Biochemist: Which surface does this 64-residue minibinder cover on its target, the bacterial anaerobic ribonucleoside-triphosphate reductase-activating protein?

The target sequence is: MNTKLNIHAVIPSSRVNGPGARLVVFFQGCGRACPGCFNPETHSFGEREALLVDEIFKRLPKGQAEGITVSGGEPFAQKEGLSLLLKGARERALSTVVYTGFTIEELNKDEAAREALIYIDVLVDGPFIEQEKETTLLARGSSNQRLHFLTNRYTEEDFIMEGKVEVIIKADGAVVETGFSRAPLRAGLGR

The starting binder is: MFIEMELSQKELIEYLEEILKYYVDKEDFEEALKEAIEVVNDHFKTRETFKLVINDGKLDVYKL

Structural biologist: Mainly the target strands running from Val165 to Thr178, with nearby loops. The binder's first strand pairs with target Val175 and Glu177, its second pairs with target Val165, Val167 and Ile169, and its first helix lies across the side chains between them. All the structures and outcomes we discuss are computed, not measured.

Biochemist: Let's call the best design so far the template, and compare each new design with it. What does the binder change Y23R do?

Structural biologist: Y23R ranks about the same, so the template stays. In the first helix, binder Tyr23 hydrogen-bonds to target Ser181 and the backbone of Arg182 and Ala183. Arginine gives up those backbone bonds but keeps the Ser181 bond and the contacts with target Gly163 and Val165, which may be enough.

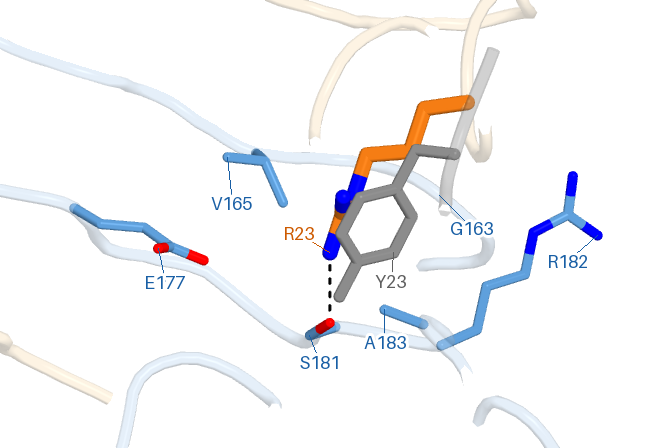
Y23R beside target Val165, Ser181 and Ala183, with the old side chain gray, the new one orange and target residues blue. The close-ups each come from a single predicted structure, whose polar contacts are dashed; some don't hold up in repeat predictions, and the text doesn't count them.

Biochemist: And arginine next door, Y22R?

Structural biologist: Predicted binding is essentially unchanged, and Y22R is not kept. Binder Tyr22 rests against target Ala183 and Pro184, whereas arginine meets Leu185. One contact with this target loop seems to substitute for another.

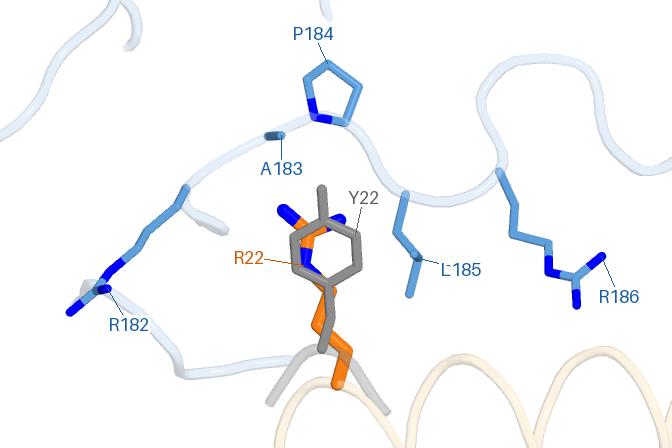
Y22R with target Ala183, Pro184 and Leu185.

Biochemist: What about E11H, earlier in that helix?

Structural biologist: E11H ranks level with the template, which stays. Neither glutamate nor histidine makes a lasting contact with the target here, so removing the charge probably matters little to the interface.

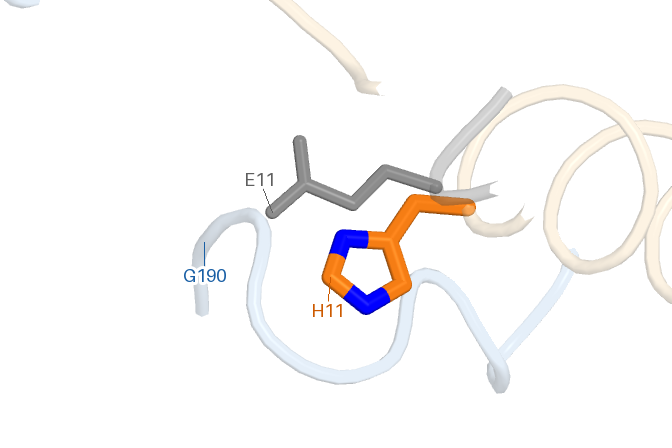
E11H with target Gly190.

Biochemist: How does N55I fare, on the second strand?

Structural biologist: With N55I, predicted binding is far stronger, and this design becomes the template. Binder Asn55 touches only target Lys164, while isoleucine also reaches Arg15 and Val16. Its branched hydrocarbon plausibly suits the valine and the nonpolar stems of arginine and lysine. Elsewhere, binder Tyr15, Thr49 and Ile54 gain contacts with target Leu185, Lys170 and Val165, respectively.

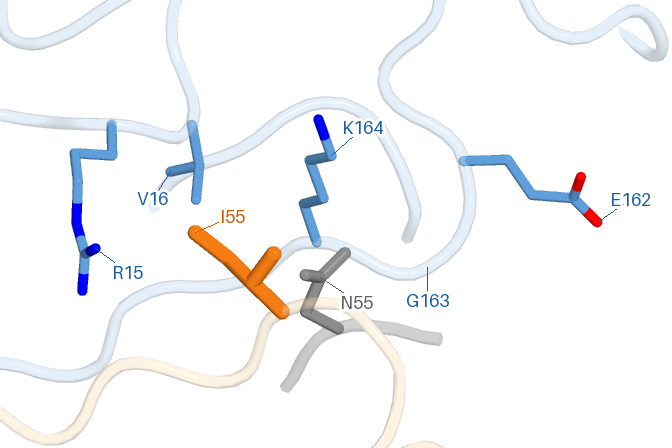
N55I with target Arg15, Val16 and Lys164.

Biochemist: What happens with E18A/I54K?

Structural biologist: That pair ranks worse and is dropped. In the first helix, binder Glu18 forms a salt bridge with target Arg186 and a hydrogen bond to its backbone; alanine retains only a contact with target Leu185. On the second strand, binder Lys54 preserves the backbone pairing with target Val165 but loses isoleucine's packing there. Either loss could be responsible.

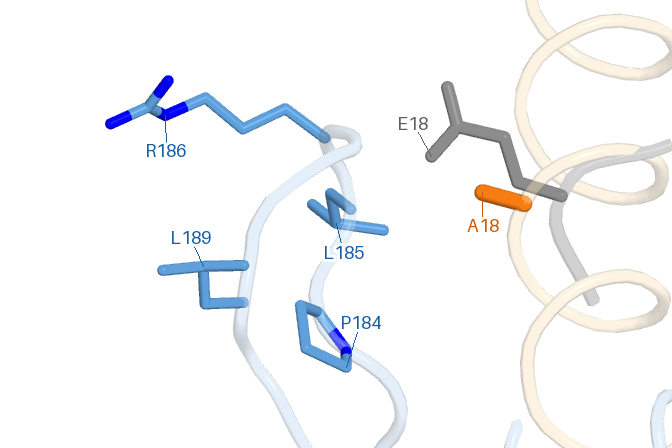
E18A with target Leu185, Arg186 and Leu189.

Biochemist: And E14W/V53H?

Structural biologist: The modelled interface deteriorates sharply, so neither is kept. Binder Trp14, in the first helix, touches target Leu189 just as glutamate does. Binder His53, on the second strand, keeps valine's contact with target Glu166 and adds a hydrogen bond. The salt bridge from binder Glu18 to target Arg186 disappears, but the contacts don't readily explain so large a drop.

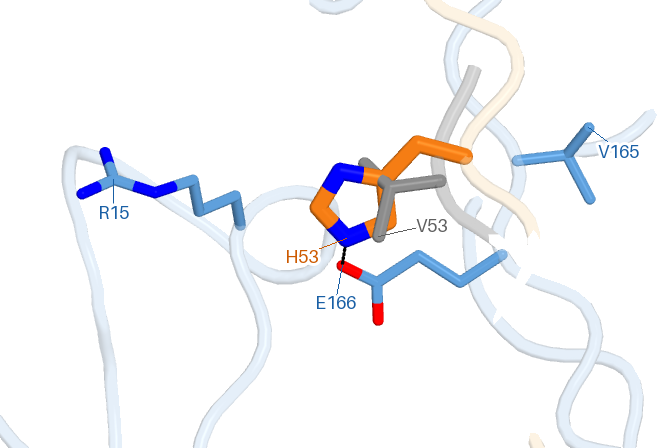
V53H with target Arg15, Val165 and Glu166.

Biochemist: What does L7I do, in the loop after the first strand?

Structural biologist: L7I underperforms in silico, and leucine stays. Both isomers touch target Val175, but binder Tyr15 loses target Leu185, and binder Glu18 loses its salt bridge. Branching closer to the backbone might nudge the neighbouring helix, though that is an inference.

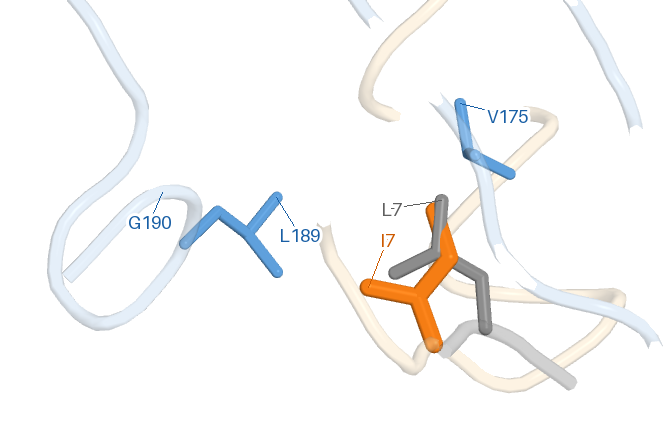
L7I with target Val175, Leu189 and Gly190.

Biochemist: How about Y15L, in the first helix?

Structural biologist: Predicted binding is weaker with Y15L, so the template holds. Binder Tyr15 lies against target Val167 and Leu185 and hydrogen-bonds to Glu177. Leucine loses these and touches target Leu189 instead. Its side chain has no donor to offer a carboxylate, which may account for the decline.

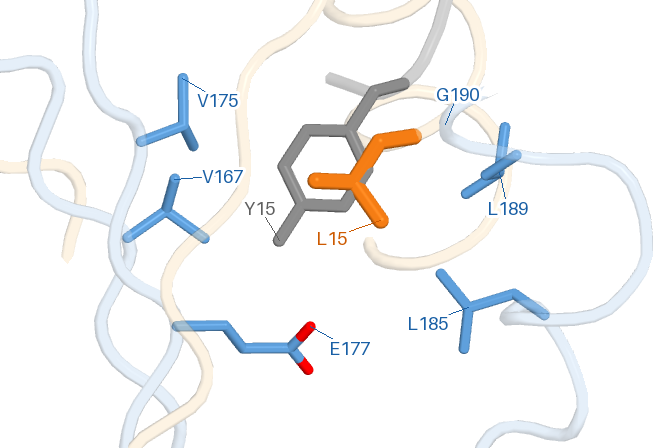
Y15L with target Val167, Glu177, Leu185 and Leu189.

Biochemist: What comes of I55Q?

Structural biologist: I55Q ranks far worse, and isoleucine remains. Glutamine keeps target Lys164 but lets go of Arg15 and Val16, reproducing asparagine's pattern. Since both the shorter and the longer amide trail isoleucine, nonpolar shape seems to count for more than reach.

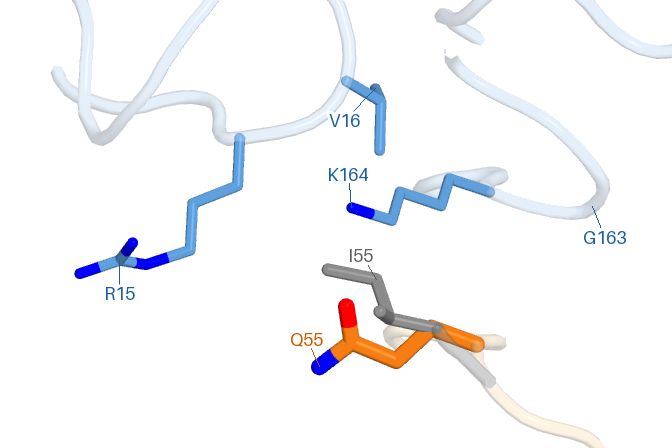
I55Q with target Arg15, Val16 and Lys164.

Biochemist: And M5H, on the first strand?

Structural biologist: The modelled interface deteriorates, so M5H is set aside. The backbone still pairs with target Val175, but histidine lacks methionine's packing against that valine and target Gly190. A flexible, nonpolar chain probably fits this spot better than a rigid, polar ring.

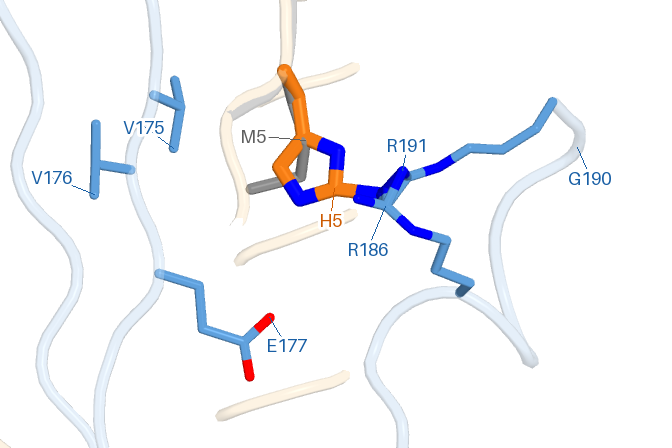
M5H with target Val175, Glu177 and Gly190.

Biochemist: Where does I19Y land?

Structural biologist: It ranks worse and is not carried forward. Binder Ile19, in the first helix, only grazes the target. Tyrosine settles against target Val165, Glu177 and Ala183 and hydrogen-bonds to Glu177. Meanwhile, binder Tyr15 and Tyr22 lose target Leu185 and Pro184, respectively, so the larger ring may gain its contacts at its neighbours' expense.

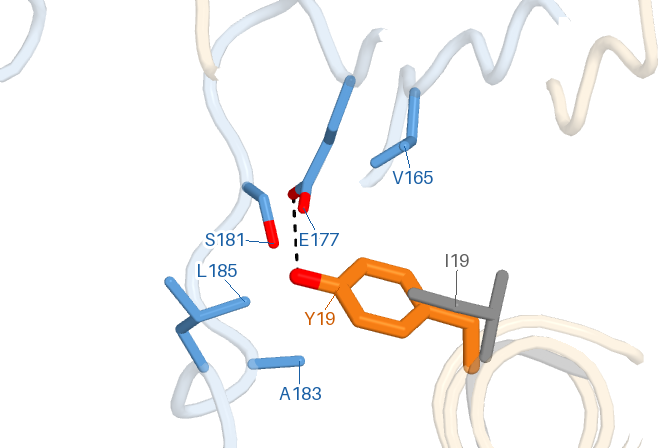
I19Y with target Val165, Glu177 and Ala183.

Biochemist: What about M5Y/V53F, with a change on each strand?

Structural biologist: This design underperforms in silico, leaving the template as it is. Binder Tyr5 hydrogen-bonds to target Glu177 and touches Leu189 but, like histidine, loses the packing against target Val175. Binder Phe53 extends beyond target Glu166 to Arg15 and Val16, while binder Ile55 loses that arginine. The two may compete for one patch, though I can't separate this from the effect at position 5.

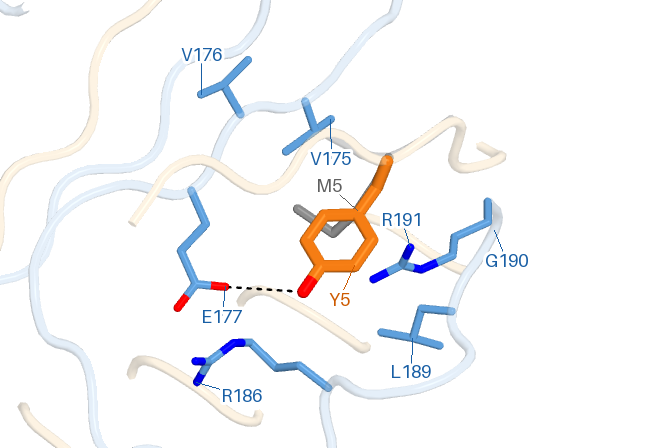
M5Y with target Val175, Glu177 and Leu189.

Biochemist: How does F2Y/Y23N compare?

Structural biologist: F2Y/Y23N outperforms the template in silico and replaces it, with Ile55 retained. On the first strand, binder Tyr2 sits where phenylalanine does, against target His8, Ala9, Ile11, Phe26 and Val176. Binder Asn23 hydrogen-bonds to target Ser181 and the Arg182 backbone, as suits a small amide, but gives up tyrosine's contacts with target Gly163, Val165 and Ala183. Binder Lys51 also gains a salt bridge to target Glu166. Neither change appears alone, so the credit belongs to the pair.

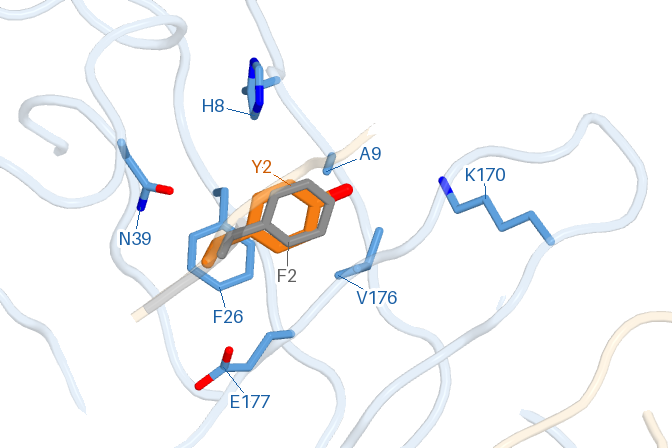
F2Y with target His8, Ala9, Phe26 and Val176.

Biochemist: What does E18D do on this template?

Structural biologist: E18D leaves predicted binding about where it is, and is not adopted. Here binder Glu18 merely brushes target Ala187. The shorter aspartate forms a salt bridge with target Arg186, apparently to little benefit, perhaps because water competes for both charges.

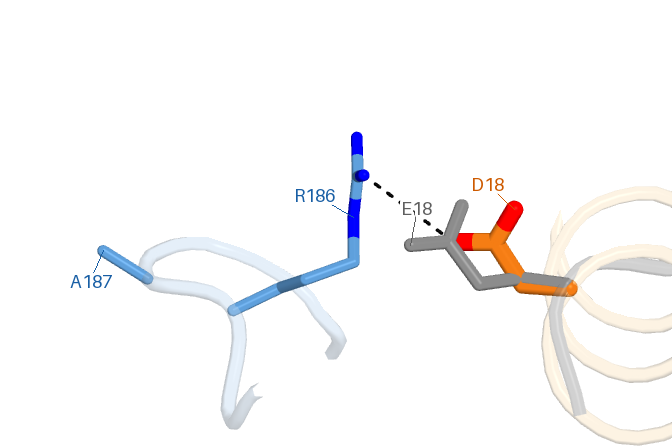
E18D with target Arg186 and Ala187.

Biochemist: And E18F at the same position?

Structural biologist: The ranking hardly moves with E18F, so glutamate stays. Phenylalanine lies against target Ala183, Pro184 and Arg186. With such different chemistries ranking alike, binder position 18 looks tolerant in this template.

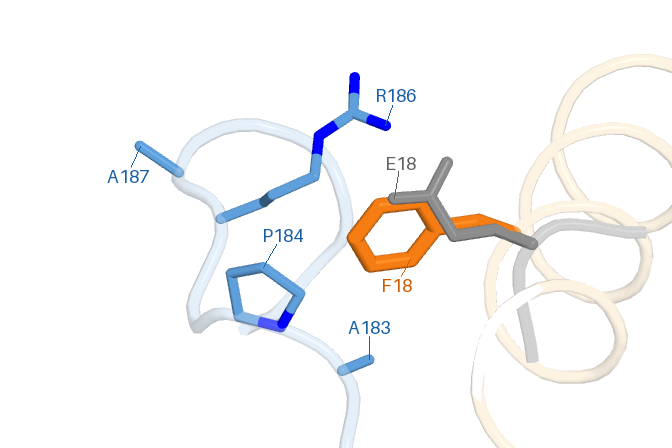
E18F with target Ala183, Pro184 and Arg186.

Biochemist: What is the result of V39S/K51L?

Structural biologist: It performs on a par with the template in silico, and neither change is kept. In the second helix, binder position 39 only skims target Ile169 as either valine or serine. On the second strand, binder Leu51 still touches target Glu166, but loses lysine's salt bridge to it and the hydrogen bond to the target Ser13 backbone. Those bonds may be dispensable, or offset by a new contact between binder Phe50 and target Ile169.

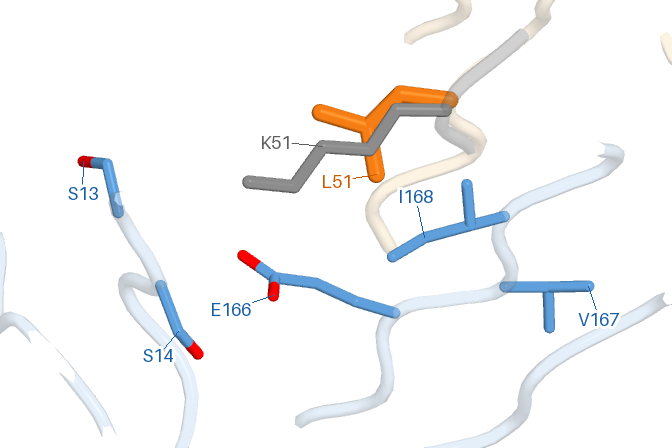
K51L with target Ser13 and Glu166.

Biochemist: How does Y15H fare?

Structural biologist: Y15H ranks about the same, and tyrosine stays. Histidine loses the packing against target Val167 and Glu177 but keeps the hydrogen bond to Glu177. Leucine lacks that bond and ranks worse, which suggests the donor matters, although the two comparisons use different templates.

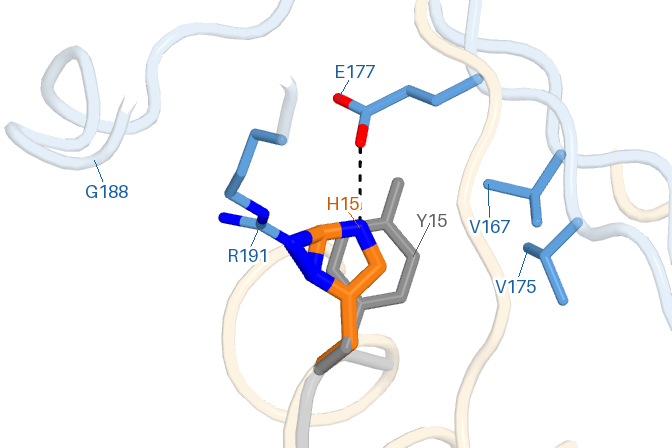
Y15H with target Val167 and Glu177.

Biochemist: Which design is best overall?

Structural biologist: The one carrying F2Y/Y23N/N55I. It ranks far better than the start, and its interface is predicted with confidence.

Its sequence is: MYIEMELSQKELIEYLEEILKYNVDKEDFEEALKEAIEVVNDHFKTRETFKLVIIDGKLDVYKL

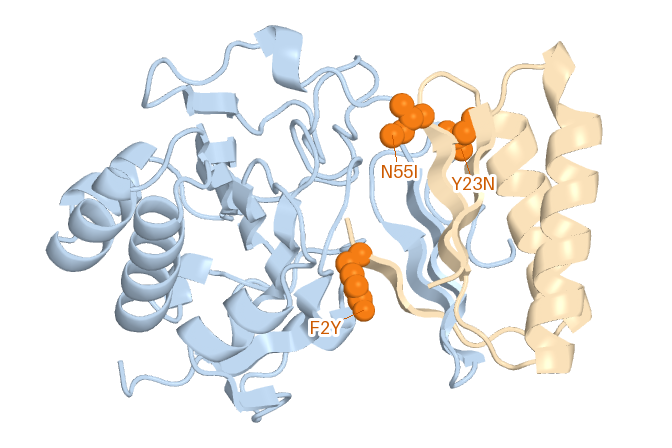
The whole final complex, with the target pale blue, the binder pale orange and the side chains of F2Y/Y23N/N55I as orange spheres.

Biochemist: So what does this target want from a binder?

Structural biologist: The predictions favor a binder that pairs its backbone with both target strands, through binder positions 3 and 5 on one side and 50, 52 and 54 on the other. Between them, binder Leu12 and Leu16 cover target Val167, Ile169 and Val175, though no design varies those leucines.

The clearest side-chain preference is for a branched, nonpolar residue at binder position 55, against target Arg15, Val16 and Lys164. The predictions also favor methionine at binder position 5 and leucine at 7, beside target Val175, and a hydrogen-bonding ring at binder position 15, facing target Glu177. Binder Tyr2 in its largely nonpolar patch and Asn23 beside target Ser181 are favored as a pair.

On the binder, they argue against polar amides at 55, histidine at 5, isoleucine at 7, leucine at 15 and tyrosine at 19, as well as the combinations E18A/I54K, E14W/V53H and M5Y/V53F. Positions 11, 18 and 22 tolerate the single changes made there. Added contacts alone are a poor guide, since a larger side chain can touch more of the target while its neighbours touch less and predicted binding weakens.